# Fitting a helical minibinder to an mRNA interferase

How can a small protein cover exposed hydrophobic side chains while accommodating the acidic groups scattered among them? That is the problem posed by this site on an mRNA interferase from Micrococcales: burying greasy surface is favorable, but taking water from a carboxylate is costly unless a polar partner replaces it.

Target sequence, possibly a single domain: MIQRGDIVWTDFGEPRGSEPAKIRPSLILQEDWLIRSRITTILTVPLTRNLRRQISPGNVLIPAGITGLDSDSVAIVSQVGTVSREFFEPFPVGSLTGDYLRRVEDGIRLVMGL

Starting 75-residue binder: MSLAEQIQELKNLVEANRTQIVRTKAMIAYKEEEVAREGPTSRHLTMLEILHKMLKNFKAGLKAAKAELAEKEAQ

Predicted complex (target, then binder):
Amino acid sequence: MIQRGDIVWTDFGEPRGSEPAKIRPSLILQEDWLIRSRITTILTVPLTRNLRRQISPGNVLIPAGITGLDSDSVAIVSQVGTVSREFFEPFPVGSLTGDYLRRVEDGIRLVMGL
Amino acid sequence: MSLAEQIQELKNLVEANRTQIVRTKAMIAYKEEEVAREGPTSRHLTMLEILHKMLKNFKAGLKAAKAELAEKEAQ
Repeated sequence: MIQRGDIVWTDFGEPRGSEPAKIRPSLILQEDWLIRSRITTILTVPLTRNLRRQISPGNVLIPAGITGLDSDSVAIVSQVGTVSREFFEPFPVGSLTGDYLRRVEDGIRLVMGL
Repeated sequence: MSLAEQIQELKNLVEANRTQIVRTKAMIAYKEEEVAREGPTSRHLTMLEILHKMLKNFKAGLKAAKAELAEKEAQ
């Protein structure tokens, strides 16, 4: 069962401009009480293997050992958005807690002006 | 970092790779069962390709970590 902080393979669909596309890992940011509700979409942040993206404001480099993926990733906080429940793989690769999750949260606050 | 700390980190890395191998194999098995039940879709096949690449990389990581651990323990 997906929960906040999980790293989940996610189908973002066909490319549309510069939006995230194809099957990529993403970080689940939807609060658990909403995930367990009837809401049909989940707030998520895509990850990329393009490590140059770590220099962008708010983005977070997350080591493979932390995400459970086979390579290091960068959370692209400016691409936070919604994906319908059916497009998430059912089993998370790993889960963030503590420091790395807080860094992503802070990055989102930065890019959203909150 | 001390030799003892290096050895402990390598032991942790060995176990991390072992855990991910088991997890990835389970994900592959689940996906293969979906293909058998529903027939293959492009999405199913792409996900299987991703999972098999991950499995290959975790197996390589396990082999490398075990070799380095053996080297450090012999010092």

All structures and binding effects here are computed, not measured. Each step makes substitutions in the template, the best binder so far, and they carry forward only if they improve on it. Residues belong to the binder unless identified as the target's.

## The two contacting helices

Step 1. What do K53E, N57K and F58H do to binding? Lys53 lies near the target's like-charged Arg49, Asn57 hydrogen-bonds to target Asp70, and Phe58 rests against target Leu69 and Asp70.

Prediction: Greatly reduced binding. No reliable bound arrangement emerges. Losing a hydrogen bond and a hydrophobic contact together may be responsible, but the substitutions cannot be judged separately.

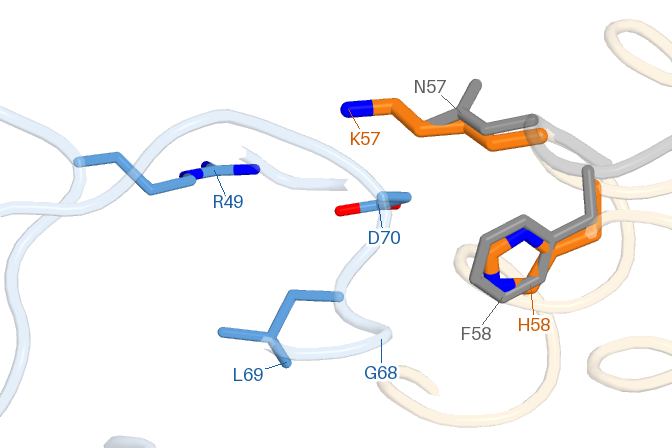
F58H and N57K beside target Arg49, Gly68, Leu69 and Asp70, with old side chains gray, new ones orange and target residues blue. Throughout, dashed lines are the polar contacts of just the one model drawn; the text counts only contacts that most of the models share.

Step 2. Does E9A with M27Y bind more tightly or more loosely than the template? In helix 1, Glu9 has no lasting target contact, and Met27 only grazes target Phe91 and Val93.

Prediction: More tightly, and both substitutions are kept. Tyr27 lies against target Phe91 and hydrogen-bonds to target Glu89, while Ala9 stays uninvolved. A ring tipped with a hydroxyl plausibly suits this mixed patch, though its effect is not isolated.

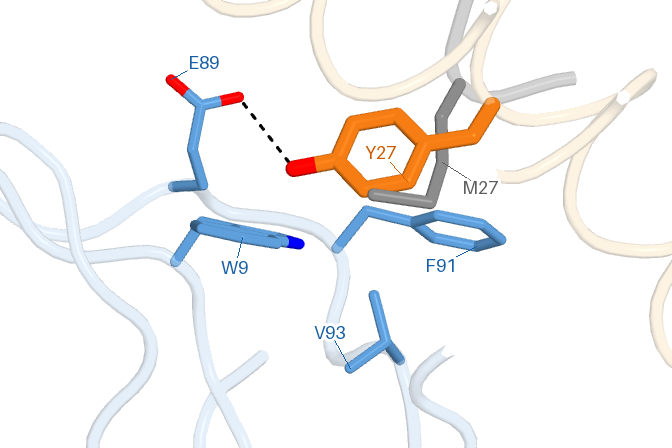
M27Y with target Trp9, Glu89, Phe91 and Val93.

Step 3. E34L, H44S and K53E would impair recognition: true? Glu34 and His44 have no regular target partners, and Lys53 sits near target Arg49.

Prediction: Not true; recognition improves, and all three join the template. Glu53 just brushes target Asp70, and the other two remain unengaged. Relief of charge repulsion may contribute, as may changes within the binder itself.

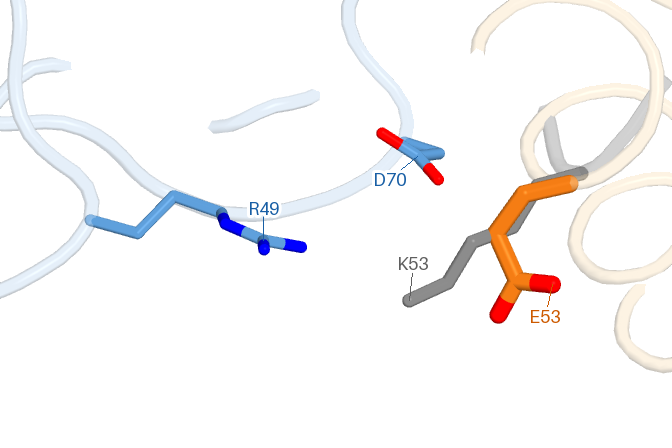
K53E with target Arg49 and Asp70.

Step 4. What follows from R23Q and Y27M? Arg23 hydrogen-bonds to the backbone of target Pro92, and Tyr27 engages target Glu89 and Phe91.

Prediction: Much weaker binding. The complex cannot be modelled with confidence. The starting design docks with Met27, so losing Arg23 as well may compound the loss of the ring.

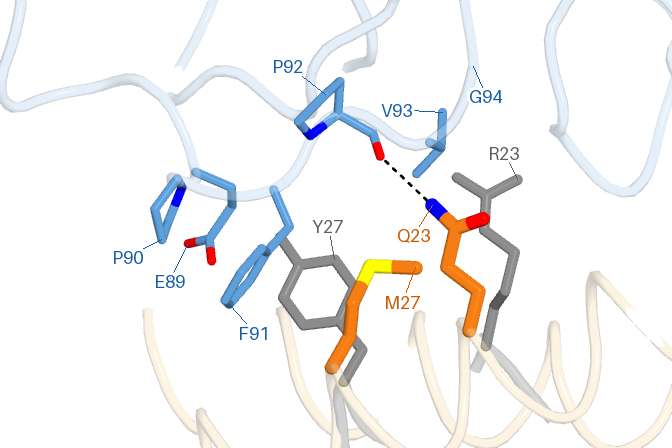
Y27M and R23Q along the target stretch from Glu89 to Gly94.

Step 5. Is binding tighter or looser with Y30F and T46K? Tyr30 covers target Pro90 and Phe91, while Thr46, on helix 2, meets target Ile23.

Prediction: Looser. Phe30 retains only target Pro90. Lys46 still reaches target Ile23, but Arg43 and Met47 no longer do. Poorer coverage of either hydrophobic patch could explain the decline.

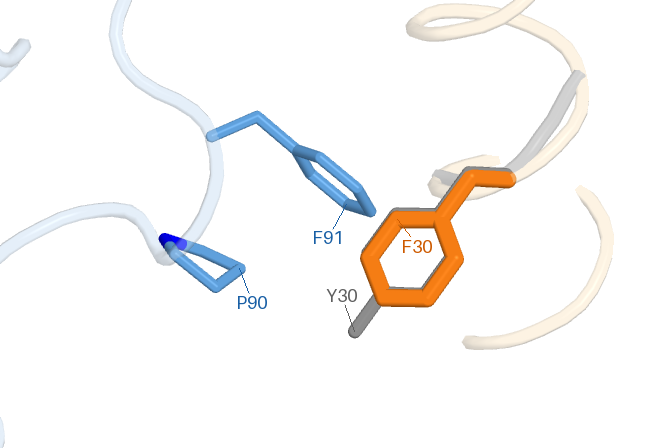
Y30F with target Pro90 and Phe91.

## The ends of the contact strip

Step 6. Is it true that F58Y would harm recognition? Phe58, on helix 2, sits against the target loop carrying Leu69 and Asp70.

Prediction: True, recognition suffers. Tyr58 keeps both contacts and hydrogen-bonds to the backbone of target Gly68. Gln20 also gains bonds to the target backbone, but Met54 loses target Leu69. The new hydrogen bonds may not repay the disturbed packing and the cost of dehydrating a hydroxyl.

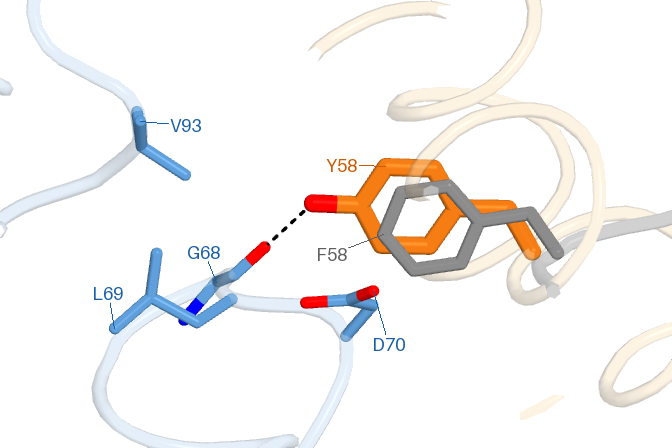
F58Y with target Gly68, Leu69, Asp70 and Val93.

Step 7. How does binding respond to R43N and E53A? Arg43, early in helix 2, forms a salt bridge with target Asp11, touches target Ile23 and Phe87, and hydrogen-bonds to the backbone of target Glu86. Glu53 skims target Asp70.

Prediction: It falls sharply. Asn43 hydrogen-bonds to target Asp11 and touches target Ile23, but misses the other partners. Ala53 still skims the same residue, so the loss of arginine's reach and charge seems the likelier cause.

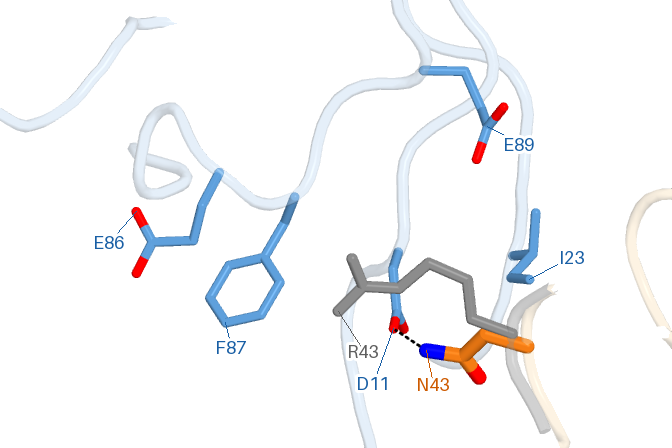
R43N with target Asp11, Ile23, Glu86 and Phe87.

Step 8. Do R23V, Y27S and R43I tighten or loosen the complex? The original residues hold, respectively, the target's Pro92 backbone, its Glu89 and Phe91, and its patch around Asp11.

Prediction: They loosen it greatly. The binder finds no dependable placement, perhaps because shorter side chains remove hydrogen bonds and packing from both helices at once.

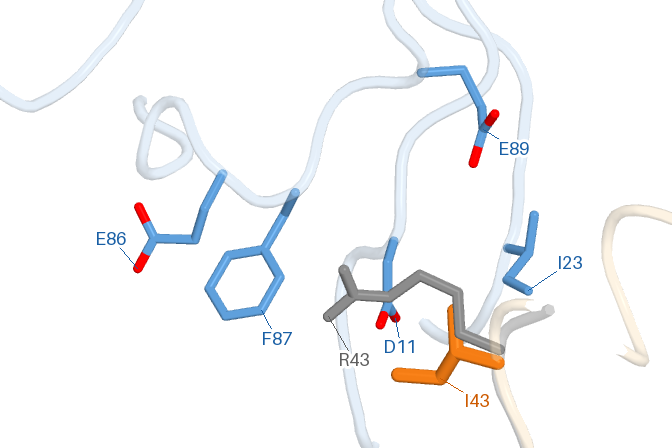
R43I with target Asp11, Ile23, Glu86 and Phe87.

Step 9. R43H with F58L would weaken recognition: true? Arg43 spans target Asp11, Ile23, Glu86 and Phe87, and Phe58 covers target Leu69 and Asp70.

Prediction: True, recognition weakens. His43 hydrogen-bonds to target Asp11 and Glu89 but loses target Glu86 and Phe87, while Leu58 touches only target Asp70. Both replacements may be too small to fill their sites.

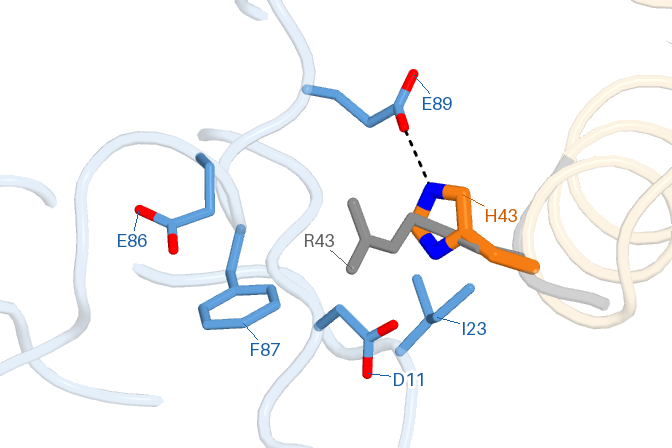
R43H with target Asp11, Ile23, Glu86, Phe87 and Glu89.

## Helix 1 and its neighbors

Step 10. What is the binding consequence of N17K? Asn17, in helix 1, makes no persistent contact with the target.

Prediction: Enhanced binding, and Lys17 enters the template. It has no steady partner either, and Arg23 loses its bond to the backbone of target Pro92. The contacts do not explain the gain, though lysine generally favors helices more than asparagine does.

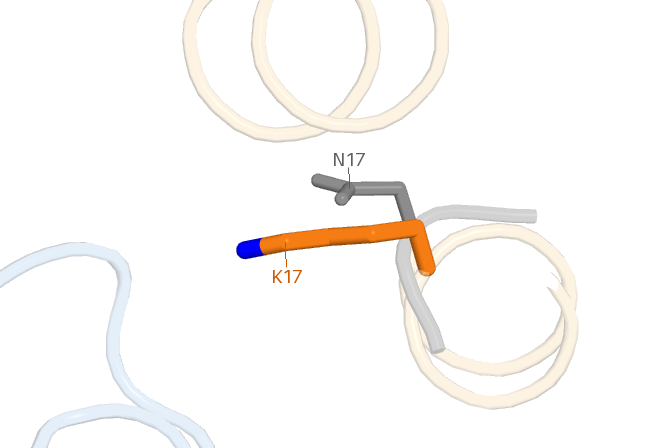
N17K, with no target residue near enough to draw.

Step 11. Is the hold tighter or looser with Y27W and Y30H? Both tyrosines lean on target Phe91, and Tyr27 also hydrogen-bonds to target Glu89.

Prediction: Far looser. The binding geometry becomes uncertain. Tryptophan's bulk or histidine's polarity might spoil the fit, even though both are aromatic.

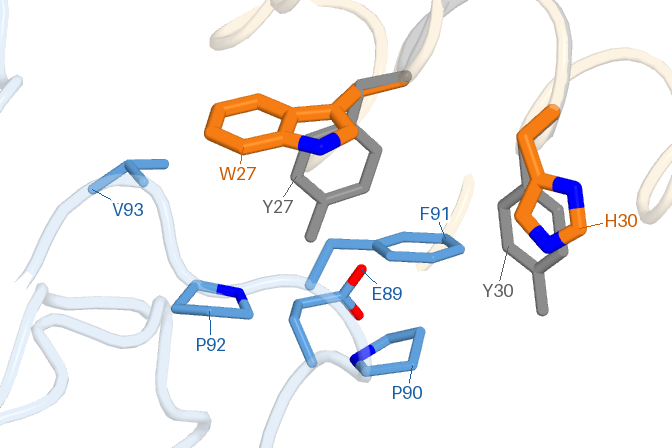
Y27W and Y30H laid onto the template's pose, beside target Glu89 through Val93.

Step 12. Would Y27F and R43K impair recognition? Tyr27 offers its hydroxyl to target Glu89, while Arg43 contacts the target's Asp11, Ile23, Phe87 and Glu86 backbone.

Prediction: Yes, severely. Phe27 touches target Glu89 and Phe91 without the hydrogen bond. Lys43 forms a salt bridge with target Asp11 but loses the other partners. A ring and a positive charge apparently do not replace everything this pair supplies.

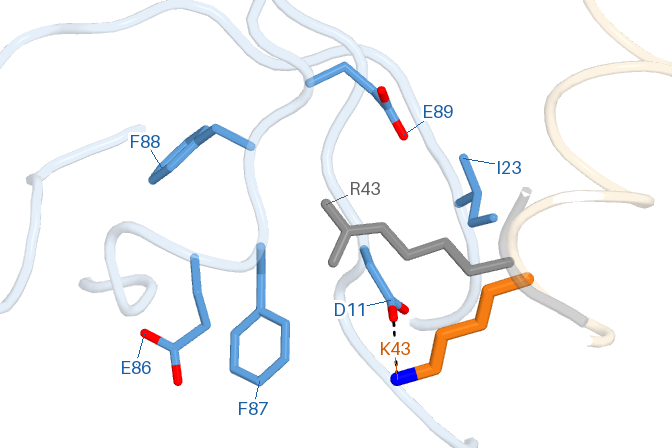
R43K with target Asp11, Ile23, Glu86 and Phe87.

Step 13. What happens to binding with Y30H and R43I? Tyr30 rests on target Phe91, and Arg43 reaches across target Asp11, Ile23, Glu86 and Phe87.

Prediction: It is strongly reduced. His30 makes no sustained contact, and Ile43 keeps only target Ile23, which Met47 loses. Thinner contact on both helices probably contributes.

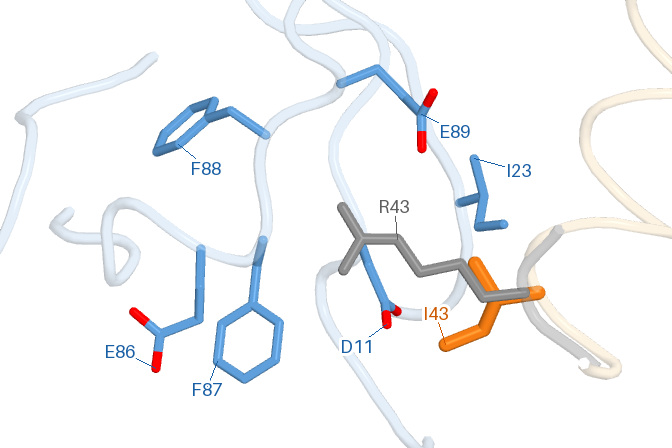
R43I with target Asp11, Ile23 and Glu86 through Glu89.

## Around the target's Trp9 and nearby loop

Step 14. Do Y27H, Y30M and M54Y make binding tighter or looser? The tyrosines share target Phe91, Tyr27 bonds to target Glu89, and Met54 nestles among target Trp9, Leu69 and Asp70.

Prediction: Much looser. The replacements keep those partners, and Tyr54 adds a hydrogen bond to target Asp70, so their own contacts explain little. The bulkier Tyr54 might shift helix 2, since Met47 loses target Ile23 and Asn57 stops packing against target Asp70.

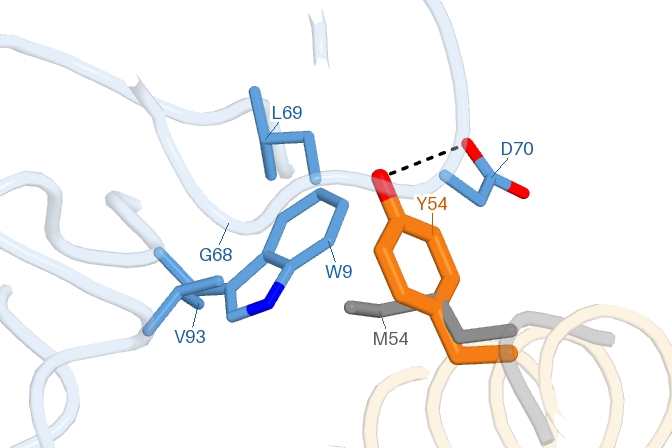
M54Y with target Trp9, Gly68, Leu69 and Asp70.

Step 15. S42A, R43W and M47I would hurt recognition: true? Ser42 has no stable partner, Arg43 covers the target's Asp11 and Phe87 patch, and Met47 touches target Trp9, Ile23 and Glu89.

Prediction: True, by a wide margin. Ala42 remains unengaged. Trp43 hydrogen-bonds to target Glu89 but gives up target Glu86 and Phe87, and neither Ile47 nor Ile50 reaches target Ile23. Rigid or branched side chains may follow this surface less well than flexible ones.

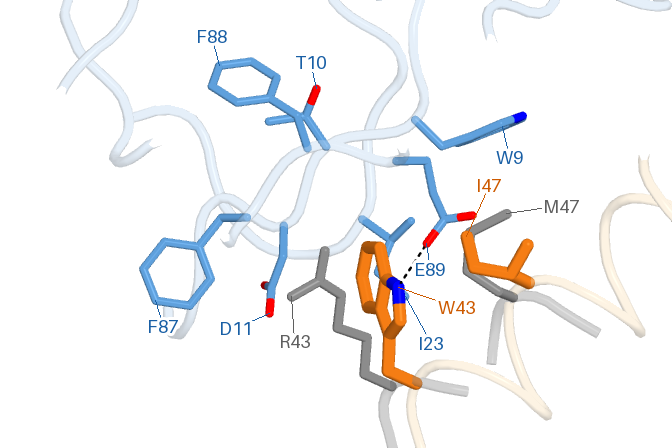
R43W and M47I with target Trp9, Asp11, Ile23, Phe87 and Glu89.

Step 16. How does F58R affect binding? Phe58 lies against the target's hydrophobic Leu69 and acidic Asp70.

Prediction: Binding drops steeply. Arg58 hydrogen-bonds to the backbone of target Gly68 but forms no salt bridge with target Asp70. Met54 loses target Trp9 and Leu69, and Ile50 loses target Ile23, suggesting that the phenyl ring supports packing along the helix.

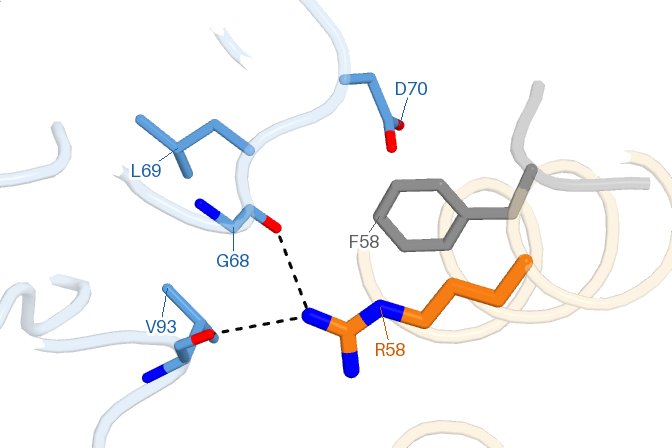
F58R with target Gly68, Leu69, Asp70 and Val93.

## The whole interface

The best design carries E9A, N17K, M27Y, E34L, H44S and K53E. It is predicted to bind far better than the starting design, with a confidently modelled interface.

Final sequence: MSLAEQIQALKNLVEAKRTQIVRTKAYIAYKEELVAREGPTSRSLTMLEILHEMLKNFKAGLKAAKAELAEKEAQ

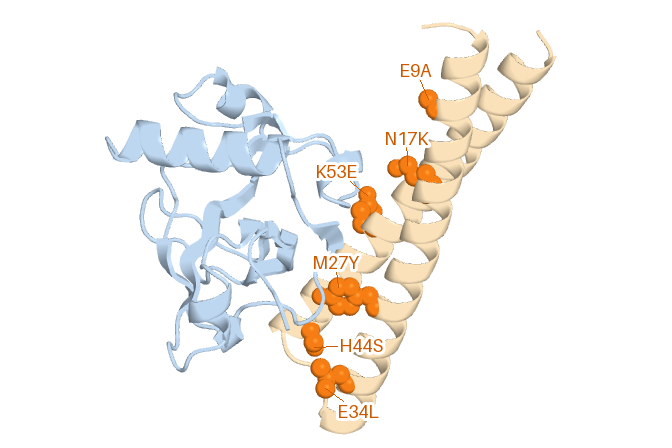
The final complex, with the target pale blue, the binder pale orange and side chains that differ from the start as orange spheres.

What does this target want from a binder? On helix 1, the predictions favor Tyr27 and Tyr30 against target Phe91, with the Tyr27 hydroxyl and the Lys31 charge meeting target Glu89. On helix 2, they favor a long arginine at position 43, reaching the target's Asp11, Ile23, Phe87 and Glu86 backbone. Thr46, Met47, Ile50 and Met54 supply a largely nonpolar cover for target Ile23 and Trp9, while Asn57 bonds to target Asp70 and Phe58 rests on target Leu69. Away from these contacts, the predictions favor lysine at position 17 and, less certainly, no positive charge near target Arg49.

The predictions discourage adding a hydroxyl or a positive charge at position 58. They also discourage replacing Tyr27, Tyr30 or Arg43, although that evidence comes only from combined substitutions. Extra hydrogen bonds are not expected to help when they come at the expense of hydrophobic packing.